A nanobody against a YfbU family protein

The target is a YfbU family protein from Enterobacterales, possibly one domain of it: MQYGDLQKLNTQMLCDIVDNLNISSGYDTELIRTAVNMNQLWAIELAYPGHTDNTEIPEEVDFINNIMHLFHALKSAFSNFNEQEKRQITRMIPDFSERYDLEFCGFHPDTERNMTDISHLLVMLGYYSEGDLLKNSCTPAIGRHIQMLEVFMHSQDKQVKKEIIPPEIFCEIILAGRIDCALKNALNRKKEGVSVDKYSRPGRG

The starting binder is a 115-residue nanobody: QVQLVESGGALVQPGGSLRLSCAASGFTLSEYAMRWYRQAPGKEREWVAGMARDPSYTSYEDSVKGRFTISRDDARNTVYLQMNSLKPEDTAVYYCNVLRSSNYWGQGTQVTVSS

Modelled complex:
């Protein structure tokens, strides 16, 4: 179900009335206004069940959950590597940086608006903190995350004990997410063109 | 089949502690994000605490920060809410909710904080 422009105006006016009259309605007018303006009614159904029909949670939510899990898994793996394993990482990635390679960088709000809108709603719903999820990547990030997830998911399908990331796989994931690797960039440009549109669907706004 | 069962609600004095449980059956809880909500009589449900699919990502409503802690036991397929320094305004029915492709809630457990 989608809201029309008149329905959005009506909802915004009702929220303004509630806020300006200090009505204790029990509804979070900021959440409602945000979800309606973004045409993301699933967020209202999660907060207040029974108000919408046929509410499906967007696939982008699963994508965000998988990305956040990936970065946690990478941080955990790195913290558990011994000194020999950390030297292996430095040999494979001489300019490796925990600060730049192991931190989730967010999404680009101008070109990846659907992802940033859904991220904002997930924070308002309490599934993530603002500091963990609401970051400006400054450049499009969906393609990098897709490539990292593909390597991670493929490695997990082959392992008997999941969630263990050996140093070789760790480095493959990091390298898959780097745009500036000369050989990797040439190979990855075809992949980025294919996958980006699925996750960057623009919201209304 | 798919069920969420909250338990652990009780009558406690102000300053007391309780631990709520939300046991899941019919699915693996650790594959999903989850939230605790509460609903006082005559009021709408309000969000209390959340945990992403990855349990290292947690968040709390300002009024409960530092007093409440969300956690998960994957072996028991159960999520918990540890509530310390309870206040009369914490009196409510507490619900757990799991972020899935369909919206699902438990029946709730009553917490009453009074002298």

The site combines helices and loops. Target loop residues Gly126, Tyr127 and Tyr128 together meet all three of the nanobody's binding loops, the CDRs. CDR2 also lies against the target helix bearing Asn66, Met68 and His72, while CDR3 reaches the target's nonpolar Leu46, Ile57 and Val61.

Numbering is sequential along each chain, following no antibody scheme. Every structure and binding effect here comes from computation, not experiment. Each candidate adds script-chosen replacements to the baseline, the best design so far, and is compared with it.

1. We begin with R35K/D54L. Binder Arg35 hydrogen-bonds to the target's Leu46 backbone and Tyr127, and binder Asp54 rests against target His72. Predicted affinity falls, and no reliable binding arrangement emerges. Lysine may be unable to bridge partners as arginine's broad guanidinium group does, though either replacement could be responsible.

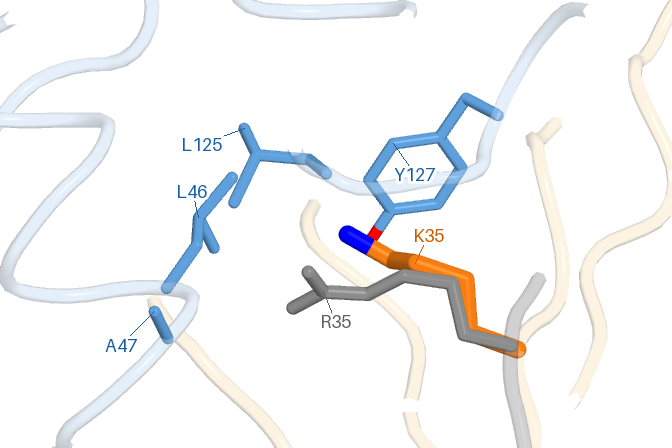
R35K overlaid on the baseline pose, with the old side chain gray, the new one orange, and target Leu46, Leu125 and Tyr127 blue. Only one of the repeated predictions is pictured each time, with dashes for its possible hydrogen bonds; the description keeps to bonds found in a majority of the models.

2. In G50S/Y57H, binder Gly50 starts out grazing target Gly126. Binder Tyr57 lies among target Met68, His72, Tyr128 and Asp132, hydrogen-bonding to the Met68 backbone. The candidate is predicted to bind worse, and its placement is uncertain. Histidine may lack tyrosine's reach, or serine may crowd the target loop.

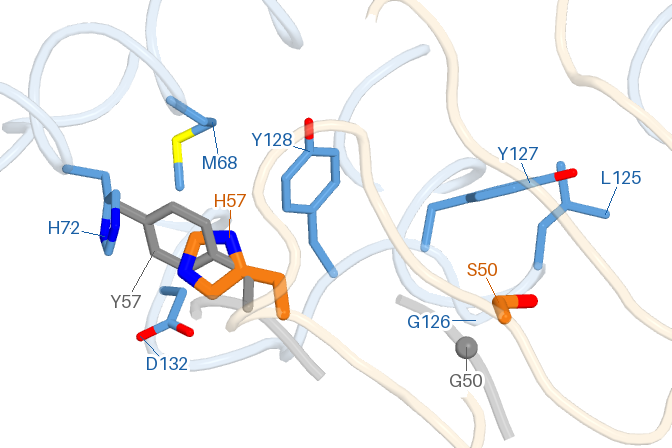
Y57H and G50S with target Met68, His72, Gly126 and Tyr128.

3. Next comes S56N/L99I. Binder Ser56 hydrogen-bonds to target His72, and binder Leu99 contacts target Leu46, Ile57, Val61 and Tyr127. Predicted binding is weaker, with no dependable contacts to inspect. Even conservative replacements alter shape: asparagine's length or isoleucine's earlier branch could spoil the fit.

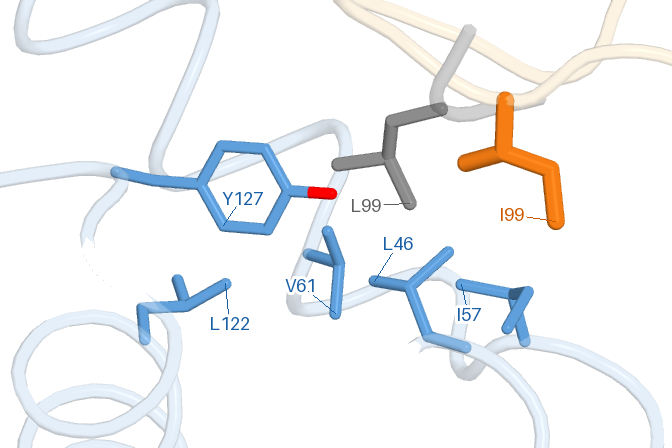
L99I with target Leu46, Ile57, Val61 and Tyr127.

4. Consider R53I/S102R/N103A. Binder Arg53 hydrogen-bonds to target Asn66, binder Ser102 has no steady partner, and binder Asn103 bonds to the target's Glu45 backbone while touching its Leu46. The combination is predicted to impair binding and leaves the pose unresolved. Isoleucine cannot supply arginine's hydrogen bond, which is one possible cause.

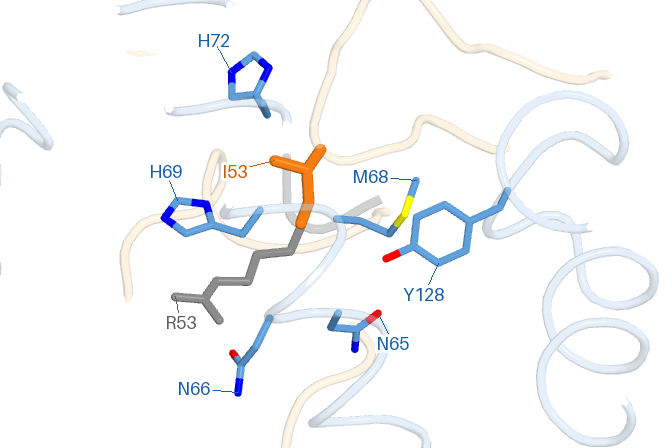
R53I with target Asn65, Asn66 and His69.

5. M34Y/Y57R changes binder Met34, which brushes target Tyr127, and binder Tyr57, seated against target Met68 and Tyr128. Predicted affinity falls, without a convincing complex. Flexible, charged arginine may substitute poorly for the ring. Position 34 usually faces a nanobody's core, so tyrosine there could also disturb CDR1.

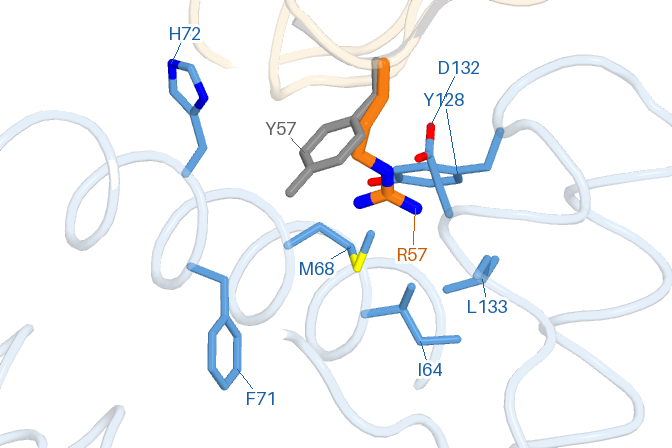
Y57R overlaid on the baseline pose, with target Met68, His72 and Tyr128.

6. D54N/N97Q alters binder Asp54, beside target His72, and binder Asn97, which hydrogen-bonds to target Tyr127. This pair is predicted to bind worse, and the new contacts cannot be trusted. Glutamine's extra methylene might misplace the amide, or the aspartate's charge might matter.

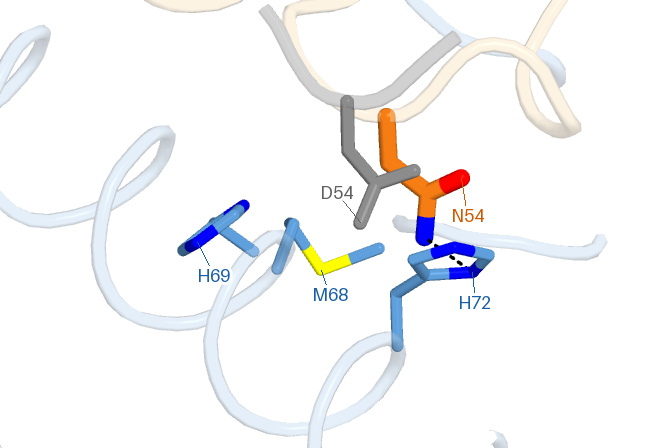
D54N with target Met68, His69 and His72.

7. D54N/Y57L replaces two binder residues that touch target His72, the tyrosine also bonding to the target's Met68 backbone. Predicted binding is weaker, with no settled pose. Leucine is hydrophobic but offers neither ring nor hydroxyl, a plausible cost that we cannot separate from D54N.

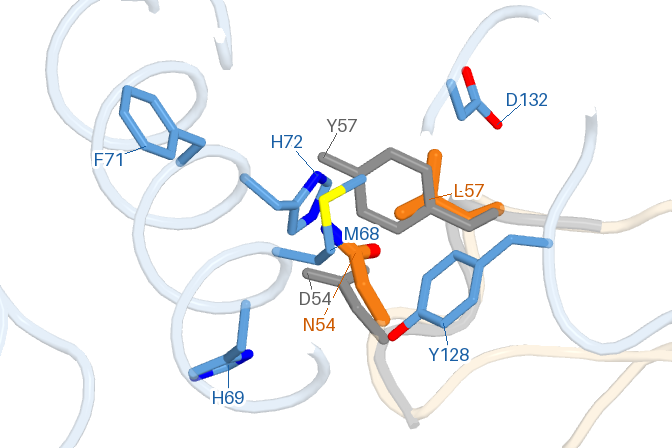
Y57L and D54N overlaid on the baseline pose, with target Met68, His72 and Tyr128.

8. Now take A33L/N103A. Binder Ala33 touches target Tyr127, and binder Asn103 meets the target's Glu45 backbone and Leu46. Predicted affinity rises sharply, and both replacements enter the baseline. Binder Leu33 reaches target Asn65, Tyr127 and Tyr128, while binder Ala103 gives up the hydrogen bond and only skims target Leu46. Elsewhere, the binder's Glu31 backbone bonds to target Asn65, binder Arg100 forms a salt bridge with target Asp62, and binder Trp105 meets target Leu46. Leucine probably fills space beside the tyrosines, and the smaller alanine may let CDR3 resettle, but neither is tested alone.

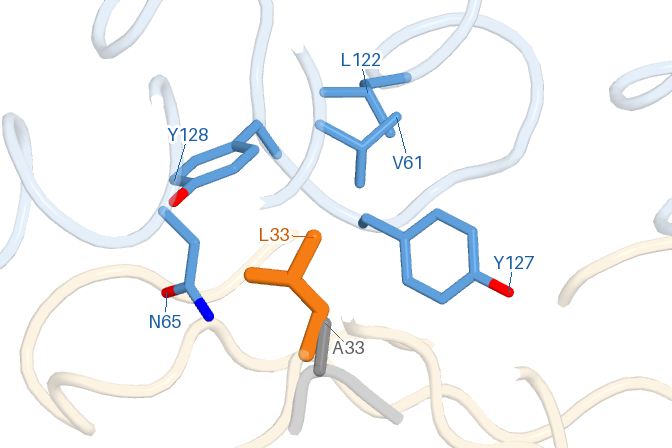
A33L with target Asn65, Tyr127 and Tyr128.

9. A52N/R100G/S101K involves binder Ala52, against target Tyr128; binder Arg100, paired with target Asp62; and binder Ser101, faintly touching target Ile57 and Asp62. Predicted binding is much weaker, and no credible pose appears. Asparagine may be too large or polar beside the ring, although the CDR3 replacements cloud the explanation.

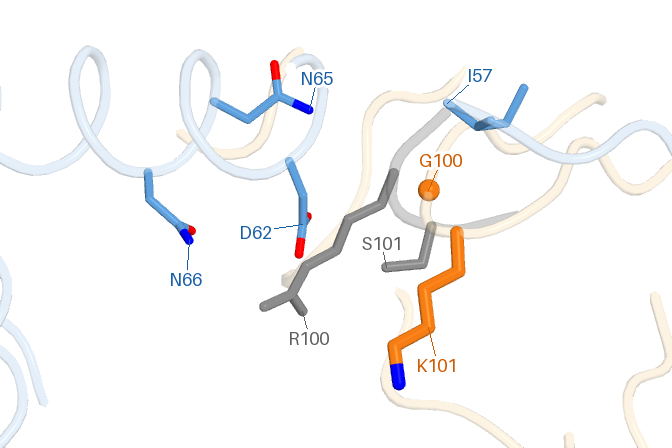
R100G and S101K with target Ile57 and Asp62.

10. In L29V/R53I/S101K, binder Leu29 has no steady target contact and binder Ser101 very little. Binder Arg53 now touches target Asn65 and His69, hydrogen-bonds to target Asn66 and forms a salt bridge with target Glu163. Predicted affinity falls steeply. Binder Ile53 meets target His69 and His72 without those polar links, and binder Val29 and Lys101 add nothing. Binder Glu31, Arg35 and Glu44 also lose contacts. A nonpolar residue seems ill suited to this polar stretch of helix.

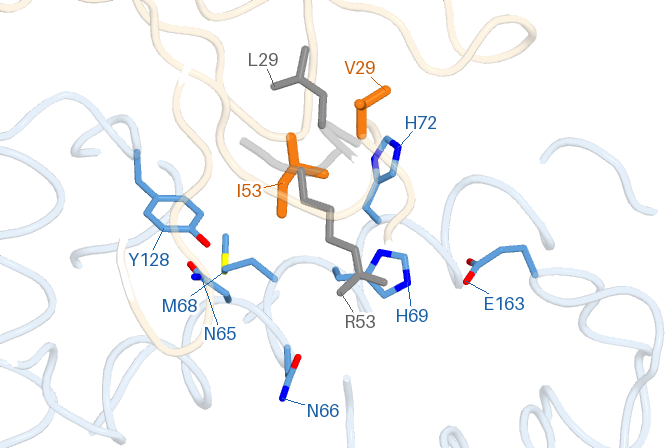
R53I and L29V with target Asn66, His69, His72 and Glu163.

11. E31Y/R53Y/Y57V changes binder Glu31, whose backbone bonds to target Asn65, along with binder Arg53 and Tyr57, partners of target Asn66 and Met68 respectively. The candidate is predicted to bind far worse. The pose shifts: binder Tyr31 meets target His69 and Glu163, while binder Tyr53 bonds to the target's Asn65 backbone and lies along that helix. Binder Val57 has no steady contact, and binder Trp47 leaves target Leu125 and Gly126. The new contacts apparently cannot repay those lost.

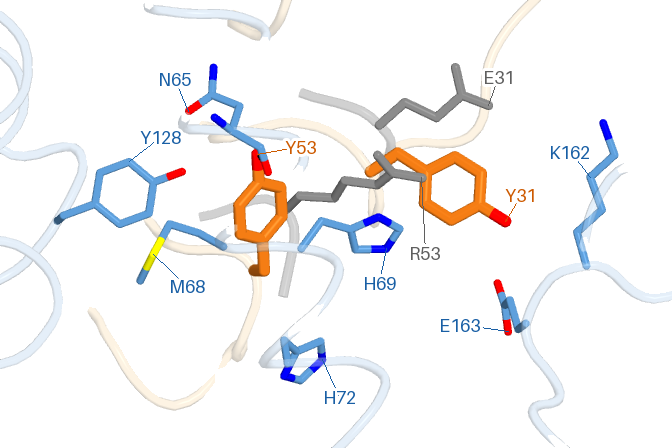
R53Y and E31Y with target Asn65, His69 and Glu163.

12. We turn to R35I/R53Y/Y57W. Binder Arg35 now hydrogen-bonds to the target's Leu46 and Leu125 backbones and Tyr127; binder Arg53 pairs with target Glu163; binder Tyr57 leans on target Met68 and Tyr128. Predicted binding is far weaker, with the placement unclear. Losing both arginines' polar interactions is a likely cost, and tryptophan may be too bulky.

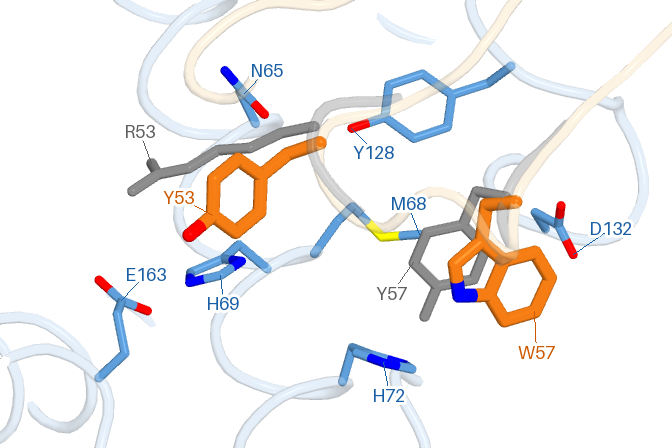
Y57W and R53Y overlaid on the baseline pose, with target Met68, His69 and Tyr128.

13. L33M/G50S/S59T lies along the target's tyrosine loop. Binder Leu33 contacts both rings, binder Gly50 grazes target Gly126, and binder Ser59 bonds to the Gly126 backbone. These replacements are predicted to impair binding severely, and no reliable complex emerges. Perhaps the loop leaves little room for added atoms, or flexible methionine fits less snugly than leucine.

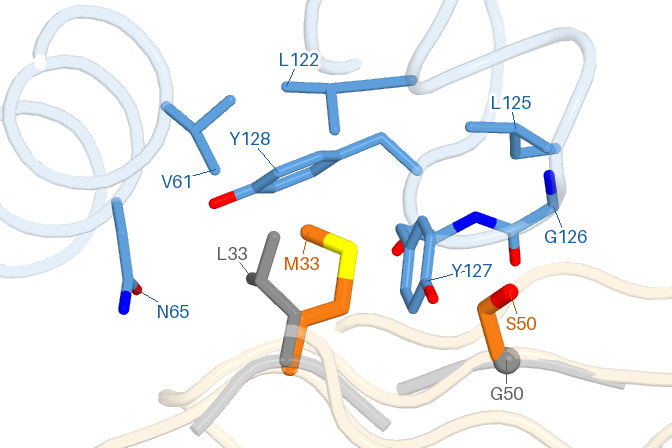
L33M and G50S overlaid on the baseline pose, with target Gly126, Tyr127 and Tyr128.

14. R35Q/Y57R/S102D replaces binder Arg35, with its bonds to the target backbone; binder Tyr57, against target Met68, Tyr128 and Asp132; and binder Ser102, which skims target Ile57. Predicted affinity falls a long way, leaving the pose undetermined. Glutamine is shorter than arginine and uncharged, so it may miss those bonds. An aspartate nearby also seems no guarantee that arginine suits position 57.

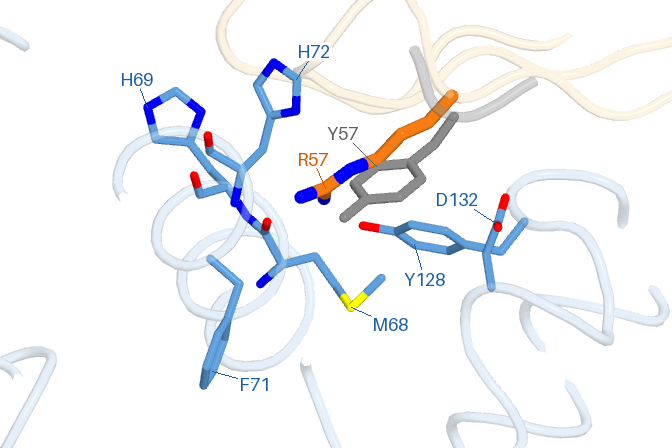
Y57R overlaid on the baseline pose, with target Met68, Tyr128 and Asp132.

15. With A52N/S102R, we change binder Ala52, against target Tyr128, and binder Ser102, just touching target Ile57. Predicted binding is much weaker. Binder Asn52 gains a hydrogen bond to the target's Tyr127 backbone, while binder Arg102 stays peripheral. However, binder Arg35, Glu44 and Trp47 lose contacts with target Leu46, Gly26 and Leu125 respectively. Accommodating asparagine may loosen the wider interface.

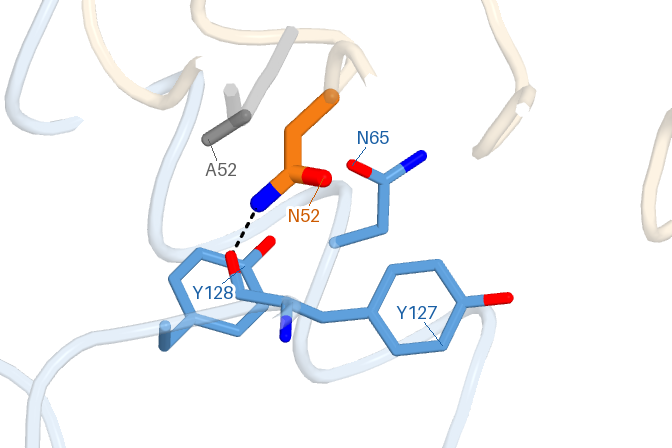
A52N with target Asn65, Tyr127 and Tyr128.

16. L33W/L99F/S101G alters two binder leucines that share target Tyr127, plus binder Ser101, lightly touching target Asp62. The candidate is predicted to bind much worse, and its contacts are uncertain. Tryptophan could overfill the space at position 33, but we cannot judge the two larger residues separately.

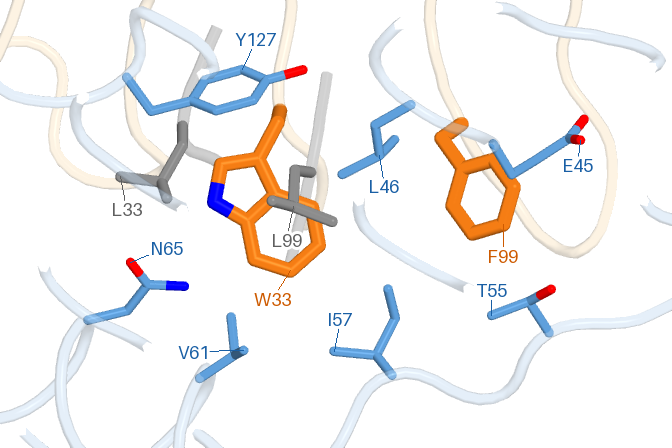
L33W and L99F with target Leu46, Ile57, Asn65 and Tyr127.

17. In R35K/R100H/S101Y, the outgoing binder residues are Arg35, bonded to target Leu46, Leu125 and Tyr127, and Arg100 and Ser101, which respectively pair with and graze target Asp62. Predicted affinity falls markedly, with no trustworthy pose. As in the first candidate, lysine's charge may not make up for arginine's hydrogen-bonding geometry.

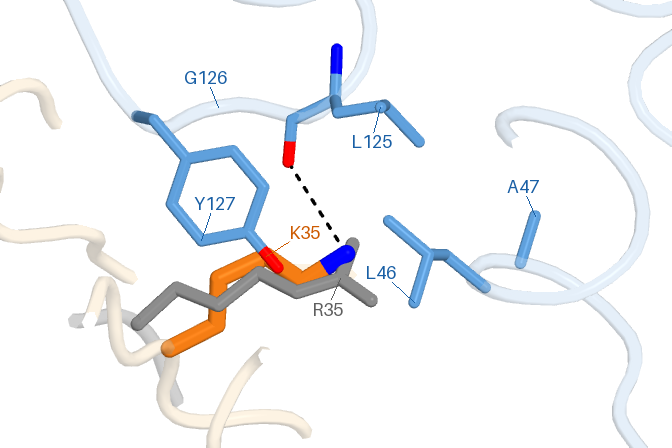
R35K with target Leu46, Leu125 and Tyr127.

18. Next is L99W/R100G/S102R. Binder Leu99 contacts target Leu46, Ile57, Val61 and Tyr127, binder Arg100 pairs with target Asp62, and binder Ser102 skims target Ile57. Predicted binding is stronger, and all three replacements join the baseline. Binder Trp99 keeps leucine's partners, adds target Trp42, Pro58 and Leu122, and hydrogen-bonds to the target's Thr55 backbone. Binder Gly100 and Arg102 make only glancing contact, so the salt bridge is gone. Binder Asp54 gains a hydrogen bond to target His69, while binder Arg53 leaves that histidine and binder Glu31 loses its backbone bond. The large indole ring probably fills a hydrophobic pocket well enough to outweigh the losses, perhaps helped by glycine's flexibility.

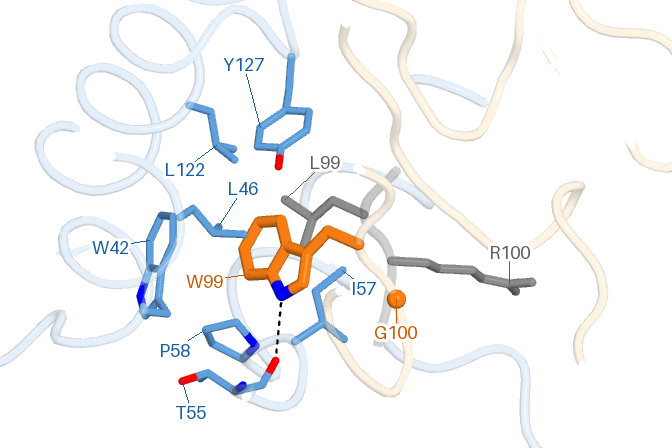
L99W and R100G with target Trp42, Thr55, Pro58 and Leu122.

The best design overall carries A33L/L99W/R100G/S102R/N103A. It is predicted to bind far better than the start, with a confidently modelled interface: QVQLVESGGALVQPGGSLRLSCAASGFTLSEYLMRWYRQAPGKEREWVAGMARDPSYTSYEDSVKGRFTISRDDARNTVYLQMNSLKPEDTAVYYCNVWGSRAYWGQGTQVTVSS

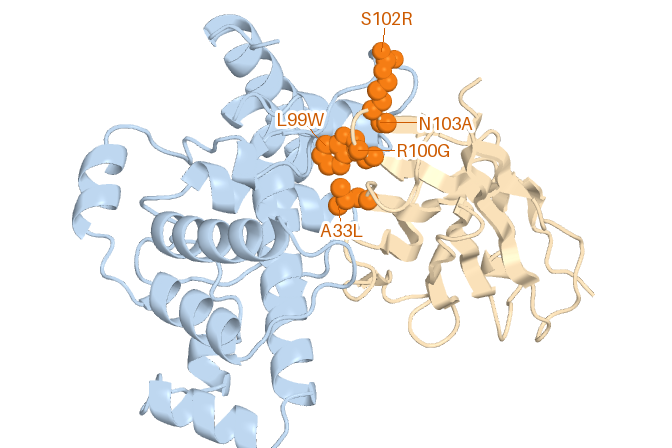
The final complex, with the target pale blue, the binder pale orange and side chains that differ from the start as orange spheres.

So what does this target want? The predictions favor fuller hydrophobic packing around target Tyr127: leucine at binder position 33, and tryptophan at 99, reaching toward target Trp42 and Leu122. These arrive together with binder Ala103, Gly100 and Arg102, whose separate contributions are unknown. The salt bridge to target Asp62 appears dispensable in this combination.

They also favor keeping the binder's polar anchors. Its Arg35 bridges the target's Leu46 and Leu125 backbones, and its Arg53 and Asp54 serve the polar helix face. Its Ser56, Ser59 and Asn97 hydrogen-bond to target His72, Gly126 and Tyr127 respectively. Binder Tyr57 supplies both a ring and a hydroxyl beside target Met68, and every candidate replacing it is predicted to bind worse.

The predictions argue against trading away binder Arg35 or Arg53, enlarging binder Gly50 or Ala52 beside the target loop, and putting methionine or tryptophan at binder position 33. Because replacements always come in groups here, these preferences remain inferences.